How does a small protein grip a helical surface where greasy side chains sit right beside charged ones? This site on a pyrophosphatase from Actinomycetes mixes tryptophan and leucine with glutamate, lysine and glutamine, so a binder has to cover nonpolar patches without stranding the polar groups between them.

The target sequence is: MRDAARCPYGEHEADPPPYTPGMDLERLTDKVEAVSSGYARAHGITRDDTWFLLKLQEEVGELTQAFLMRSGQARTKGRSPEELDSGFRAELADVLSQVLLMARHHRVDLEAEVERKWMPWHPDRLSAHGGSGTADAAEPA

The starting binder, a three-helix design of 65 residues, is: NRVVRLVYEMTTLFYEVLAEGSPPDPEDLEEIERLADEAIRLTDDEGNKRILRNIKDLYLDILRQ

Backbone model:
Amino acid sequence: MRDAARCPYGEHEADPPPYTPGMDLERLTDKVEAVSSGYARAHGITRDDTWFLLKLQEEVGELTQAFLMRSGQARTKGRSPEELDSGFRAELADVLSQVLLMARHHRVDLEAEVERKWMPWHPDRLSAHGGSGTADAAEPA
Amino acid sequence: NRVVRLVYEMTTLFYEVLAEGSPPDPEDLEEIERLADEAIRLTDDEGNKRILRNIKDLYLDILRQ
């Protein structure tokens, strides 16, 4: 019976991640990349810098349309409320997927960037820094 | 990059018109179309042309209802 905490030359000790439903961001990015790169190969698509930008713009436009349809601000095109809700959720996922792909292509560590930009403004951090005294932290968008 | 600039101009105009909330001015629709068509013309890659056509059709569909 092996005790991983007691093995100096074997597996190094690794804490399991905290309970978190769903998939972490790196794993999700890898899965989306496998799908996107496979599709690109099958269809002769070159995913250059312009491609990633255009695809993101396309998906934001699709999300805009899905939002307007779901909220009653555009024609529903015969779709039920459930189909409109499903379409909106799908376009959110498509936008996220394209952001992950673009970040991967440009070697951006999104978790690190979110930590740097957003976490200084988290309620737990504001008390430690005086909340309003520093201009060095980037404000969230 | 000339194509990216045209996409920026087209996208900016699209959201400006959308935000107005009234029937779009025909001149704005024509300008969106012109910007899209020029971006398509300047794009050599057939995959990127297809995406640009999709964006054009999507923006016009949204604005025309």

Every structure and outcome here reflects a prediction model's view of the interface, not a laboratory measurement. Each trial modifies the parent sequence, meaning the best design so far. Substitutions always belong to the binder, and the residues they touch belong to the target.

On the binder's third helix, I51 rests against target W51, L54, K55 and E58, and L52 against target L54. Does I51F+L52F leave predicted binding unchanged?

No, it falls sharply, and no reliable bound arrangement emerges. Two aromatic rings may be too bulky here, though either alone could be responsible.

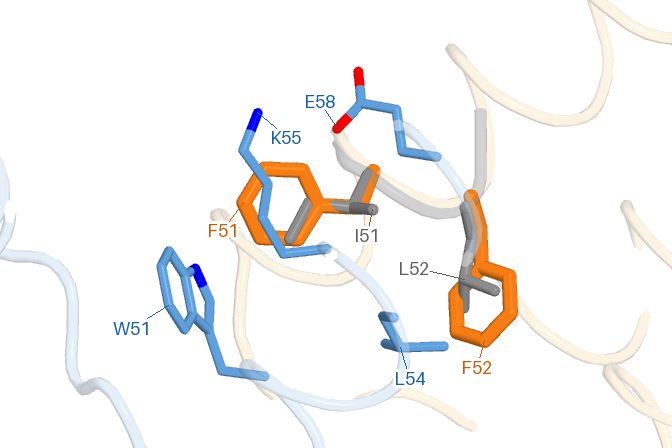
I51F+L52F is shown near target W51, L54, K55 and E58, with old side chains gray, new ones orange and target residues blue. In every panel, a dashed line is a polar contact in that particular model; some don't hold up in repeat predictions, and the text doesn't count them.

Binder N48, on the third helix, hydrogen-bonds to target D48 and lies against W51 and L54. The binder's terminal Q65 grazes target A74 and R75. Would N48L+Q65N be expected to beat the parent sequence?

Probably not; they come out about even, and the parent stays. L48 contacts target T50 and W51 but loses the hydrogen bond, while N65 meets target A74 and forms backbone hydrogen bonds with R75. A loss and a gain may be cancelling.

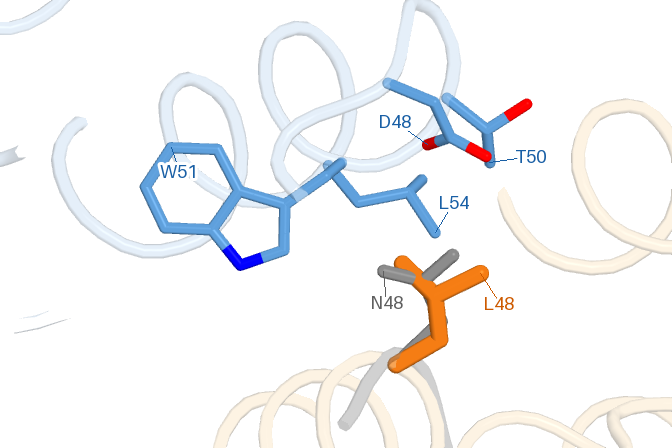
N48L is shown with target D48, T50, W51 and L54.

Further along that helix, binder I55 touches target Q57 and E58, while binder D61 hydrogen-bonds to target Q65 and forms salt bridges with R75 and K77. Say we introduce I55V+D61E: gain, loss or no real change?

A predicted loss. V55 no longer reaches target Q57, and E61 gives up the R75 salt bridge. Both substitutions preserve chemical character, which suggests that length matters at one position or both.

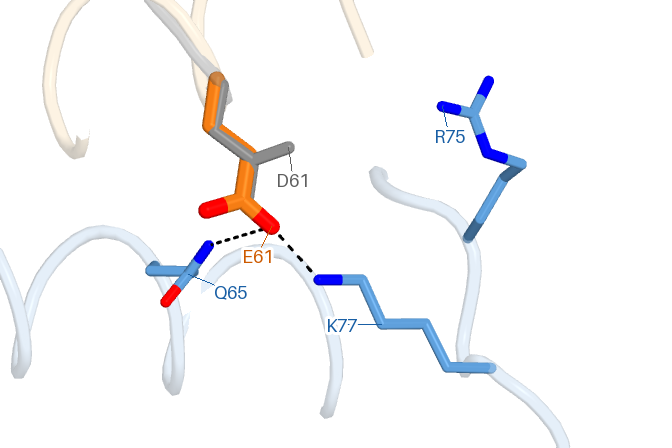
D61E is shown with target Q65, R75 and K77.

Binder I51 sits among target W51, L54, K55 and E58, and Y59, on the same binder helix, brushes target Q57 and G61. How does I51F+Y59G fare?

It fares far worse in the prediction, with no dependable placement on the target. I51F is common to both such collapses and is the natural suspect, although glycine could also destabilize the helix.

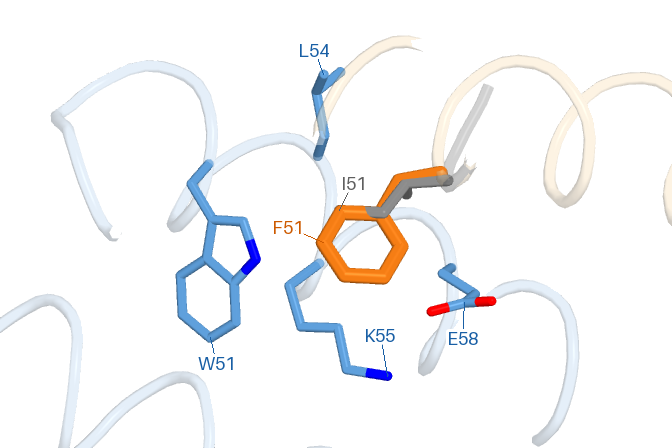
I51F is shown with target W51, L54, K55 and E58.

V7, on the binder's first helix, lightly touches target L54 and Q57, and binder N48 hydrogen-bonds to target D48. Does V7W+N48Y weaken or strengthen the modelled grip?

It weakens it greatly. Yet W7 hydrogen-bonds to target Q57, and Y48 keeps the D48 bond while covering target T50, W51 and L54. These contacts do not explain the loss; one of the large rings may be hard to accommodate.

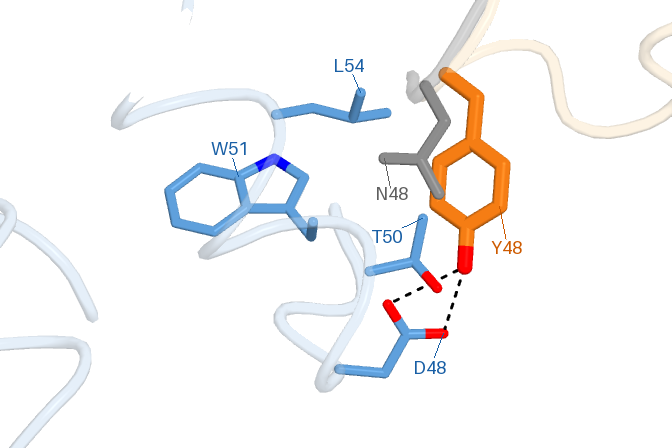
N48Y is shown with target D48, T50, W51 and L54.

Binder I55 contacts target Q57 and E58, and binder L58, a turn away, lies across target G61, E62 and Q65. With I55M+L58G, does predicted binding drop?

Yes, steeply. M55 keeps both partners, but G58 makes no lasting contact. Target G61 has no side chain, so leucine probably fills a hollow there that glycine leaves empty.

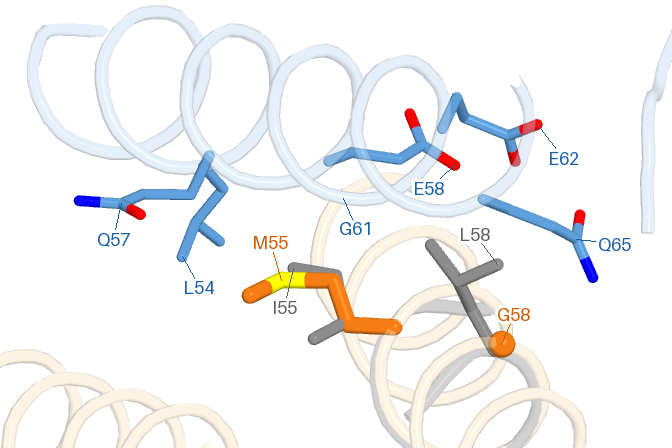
I55M+L58G is shown with target Q57, E58, G61, E62 and Q65.

L18, on the binder's first helix, leans on target L68, and binder Y59 skims target Q57 and G61. Does L18V+Y59F leave computed binding unchanged?

No, it goes down. V18 scarcely reaches target L68, and F59 retains only a glancing contact with G61. The shorter side chain, the missing hydroxyl or both could account for it.

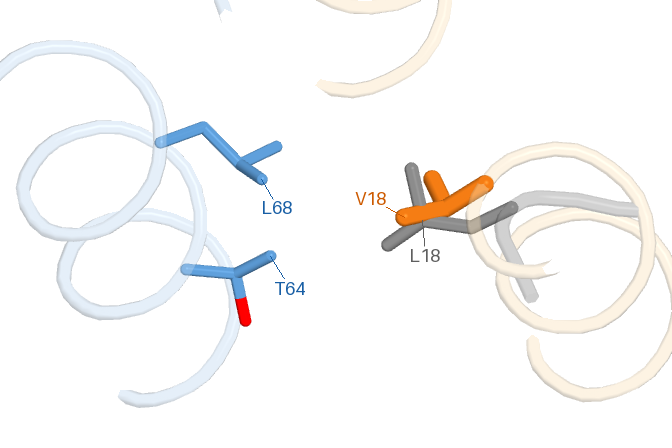
L18V is shown with target T64 and L68.

Binder I55 and L58 together cover target Q57, E58, G61, E62 and Q65. If I55T+L58E were built, would it outbind the parent sequence?

Probably not; it is predicted to fall short. T55 only grazes target E58. The binder's new E58 hydrogen-bonds to the backbone of target E62 but sits near that residue's negative charge. Repulsion and lost nonpolar contact plausibly outweigh the added bond.

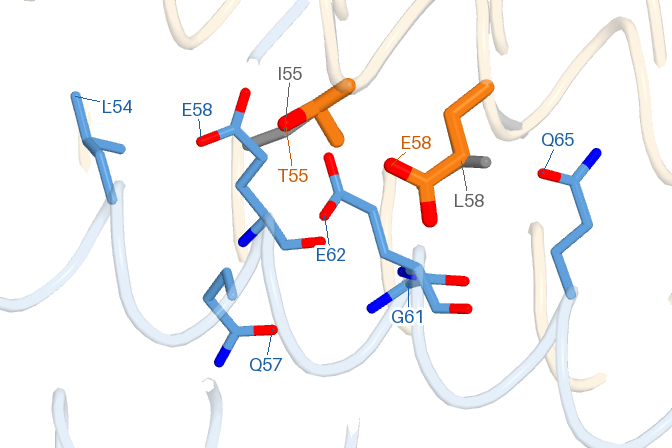
I55T+L58E is shown with target Q57, E58, G61, E62 and Q65.

The binder's first residue, N1, brushes target T50, and binder L52 touches target L54. Does N1R+L52G bring a gain, a loss or no real change?

A computed loss. Neither new residue keeps a steady contact, and binder D61 loses its salt bridge to target R75. Glycine may loosen the third helix, but its effect cannot be separated from the arginine's.

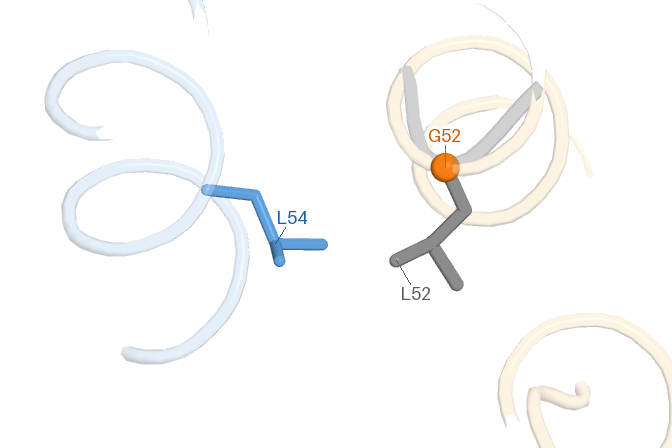
L52G is shown with target L54.

Binder N48 meets target D48, W51 and L54, while binder Q65 just reaches target A74 and R75. How does N48Y+Q65N compare with the parent sequence?

It fares better in the prediction and becomes the new parent. Y48 hydrogen-bonds to target D48 and spreads over T50, W51 and L54, while N65 makes backbone hydrogen bonds with target R75. Since N48L+Q65N only draws level, tyrosine outdoes leucine here, probably by combining a broad ring with a polar tip. This also points to V7W as the likely liability in V7W+N48Y.

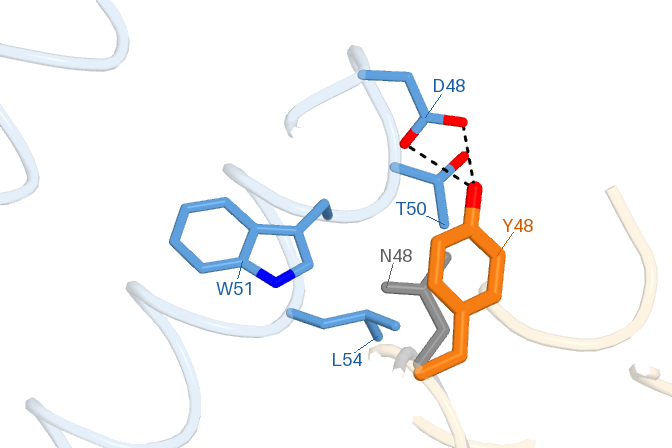
N48Y is shown beside target D48, T50, W51 and L54.

In this parent, binder L18 touches target L68 and binder I55 touches target E58. Does L18F+I55M tighten or loosen the predicted hold?

It loosens it. F18 still meets target L68 and M55 reaches Q57 and E58, but binder N65 loses one backbone hydrogen bond to target R75. The local contacts offer no clear explanation.

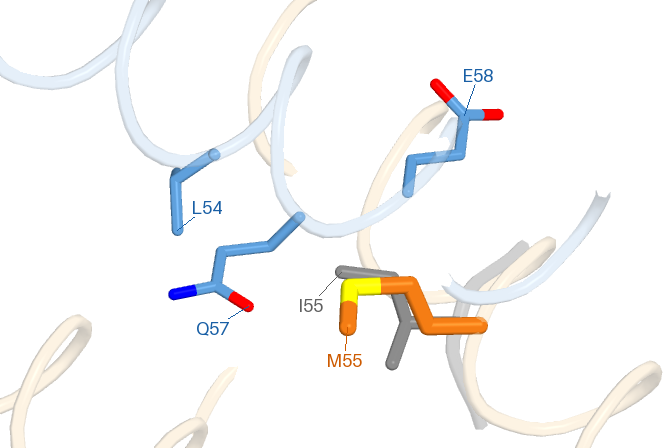
I55M is shown with target L54, Q57 and E58.

Y15, on the binder's first helix, hydrogen-bonds to target T64, and binder N65 holds target A74 and R75. Does modelled binding drop with Y15F+N65Q?

Yes, it drops. Without a hydroxyl, F15 cannot bond to target T64, and binder Q65 keeps only part of the hydrogen bonding to R75. Either lost bond could contribute.

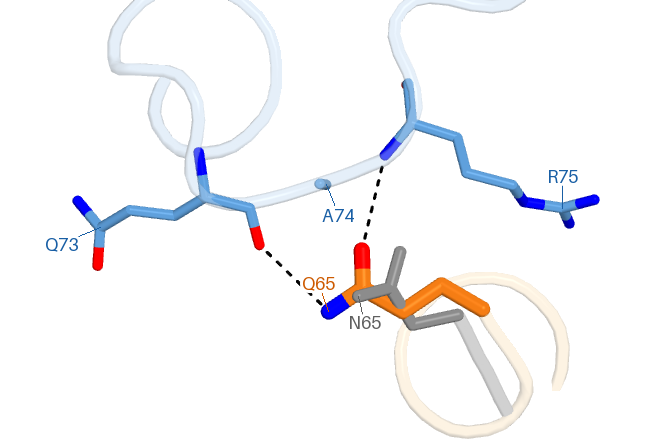
N65Q is shown with target Q73, A74 and R75.

Binder Y48 bonds to target D48 and covers T50, W51 and L54, while binder I62, late in the third helix, rests on target Q65. Is predicted binding the same after Y48R+I62V?

No, it is far weaker, even though R48 forms a salt bridge with target D48 and both positions keep their neighbors. The contacts leave this unexplained, but a flexible, charged arginine may be a poor replacement for a rigid ring.

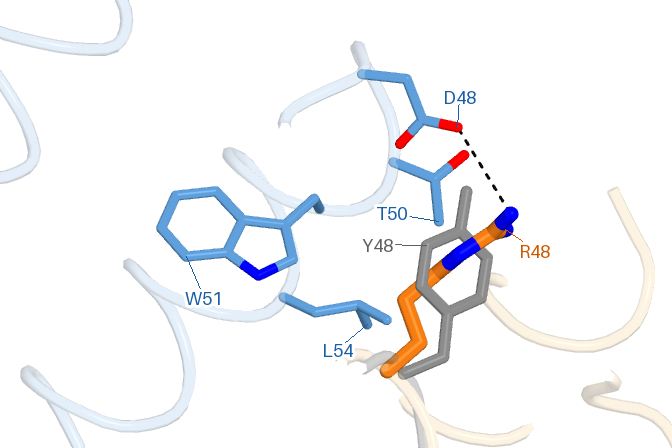
Y48R is shown with target D48, T50, W51 and L54.

L42, on the binder's second helix, has no steady target contact, and G47, on its third, grazes target W51. Would L42A+G47S beat the parent sequence?

Most likely, yes: predicted binding improves, and both substitutions are carried forward. S47 settles against target I45, while A42 stays out of contact. Serine may help by extending the interface or steadying the helix, though neither substitution is tested alone.

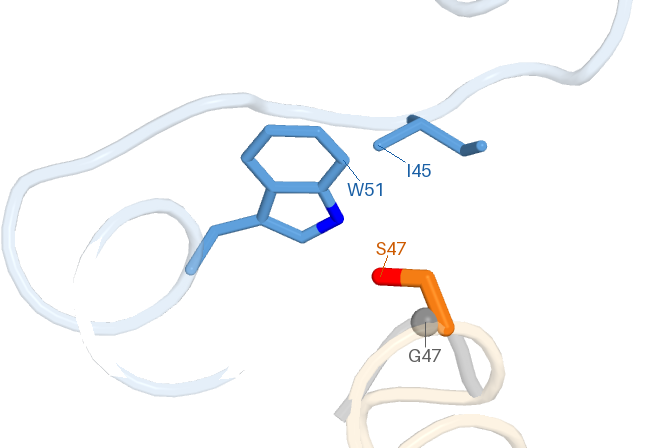
G47S is shown with target I45 and W51.

Binder E20 and R41, on the first and second helices, make no lasting contact with the target. Say we build in E20K+R41A: gain, loss or neither?

No real change is predicted, so the parent stays. K20 and A41 also remain off the interface, which probably explains why the altered charges matter little.

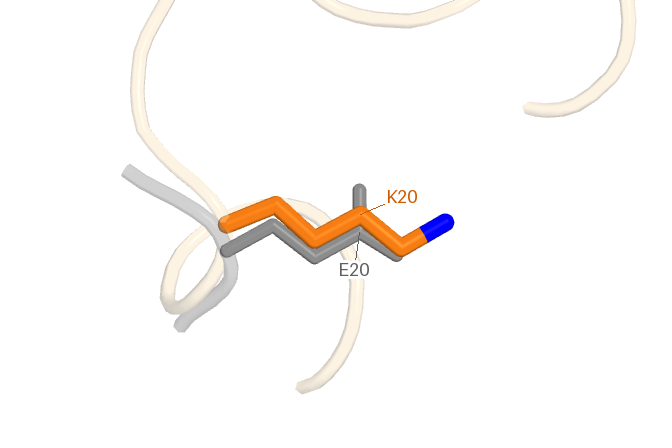
E20K is shown with no target residue close enough to draw.

Binder Y8 and D37, on those same two helices, likewise lack steady target partners. How does Y8H+D37N fare?

It fares worse in the model. Neither H8 nor N37 engages the target, so contacts give no explanation. An effect on the binder's own fold is possible.

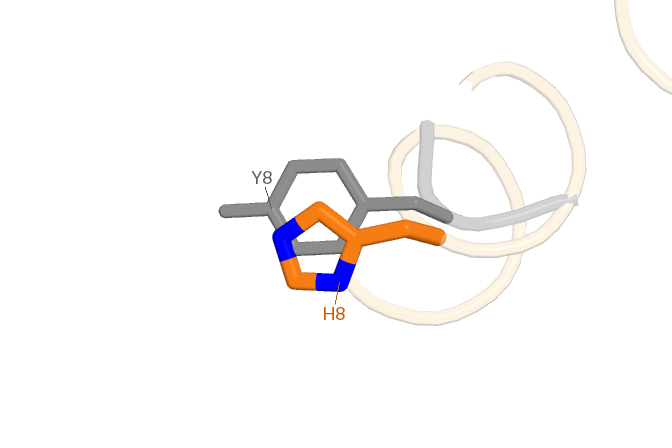
Y8H is shown with no target residue near enough to draw.

Binder N1 now hydrogen-bonds to target T50, and binder I55 lies against target Q57 and E58. Does N1Q+I55L weaken or strengthen the expected grip?

It weakens it. Q1 preserves the bond to target T50, but L55 loses E58. Every trial replacing I55 has fallen short, suggesting that isoleucine's shape suits this spot, although each carries a second substitution.

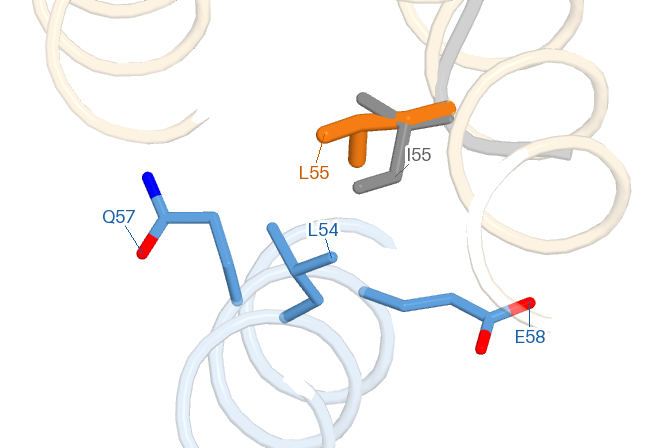
I55L is shown with target L54, Q57 and E58.

Binder S47 touches target I45, and binder L58 spans target G61, E62 and Q65. Does S47R+L58V lower predicted binding?

Yes, by a wide margin. R47 adds a salt bridge to target D48 and a hydrogen bond to the backbone of T46, but V58 loses target E62 and binder I51 loses target W51. New polar contacts at the edge apparently cannot make up for disturbed central packing.

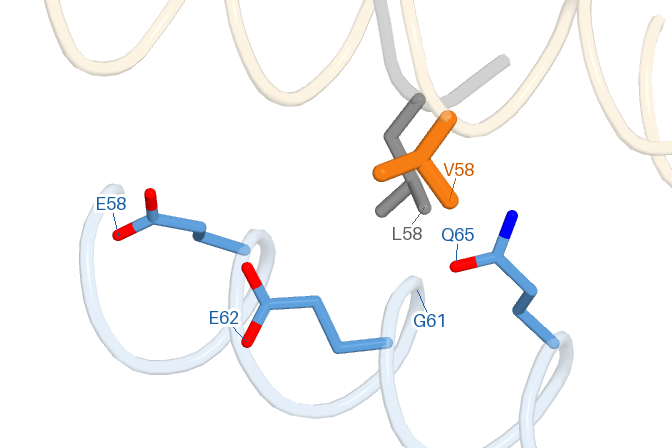
L58V is shown with target E58, G61, E62 and Q65.

Binder Y15 and Y48 hydrogen-bond to target T64 and D48, respectively, and Y48 also covers target T50, W51 and L54. Does Y15A+Y48L leave computed binding unchanged?

No, it declines. A15 falls out of contact, and L48 keeps only target T50 and W51. Losing both rings and their hydrogen bonds is the likely cause.

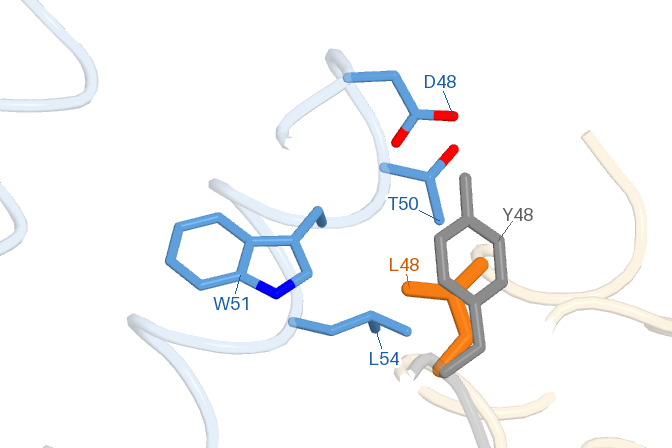
Y48L is shown with target D48, T50, W51 and L54.

The best design overall carries L42A+G47S+N48Y+Q65N. It is predicted to bind far better than the starting binder, with a confidently modelled interface.

Its sequence is: NRVVRLVYEMTTLFYEVLAEGSPPDPEDLEEIERLADEAIRATDDESYKRILRNIKDLYLDILRN

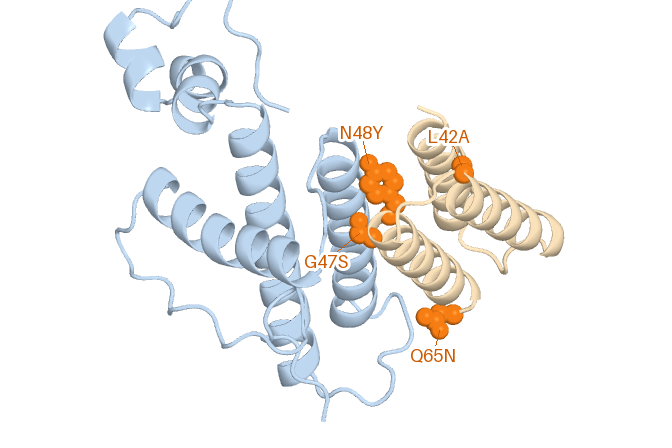
The final complex is shown with the target pale blue, the binder pale orange and the side chains of L42A+G47S+N48Y+Q65N as orange spheres.

What, then, does this target want? The predictions favor a binder whose third helix lays I51, I55 and L58 along the target helix from W51 to Q65, with I62 continuing the nonpolar row. At one end they favor tyrosine at binder position 48, covering target W51 and L54 while bonding to D48, with a small serine beside it. At the other they favor short polar residues: binder D61 for target Q65 and K77, and asparagine at the binder's end, near target R75. From the first helix, binder Y15 offers a hydroxyl to target T64, and L18 a nonpolar partner to target L68.

The predictions disfavor large rings at binder positions 7 and 51, glycine in the middle of the third helix, arginine at 48, replacements for isoleucine at 55, and a smaller or acidic residue at 58. Because the substitutions come in pairs, most of these preferences are inferences. Together they favor keeping the central nonpolar fit intact and adding polar contacts only where they leave it undisturbed.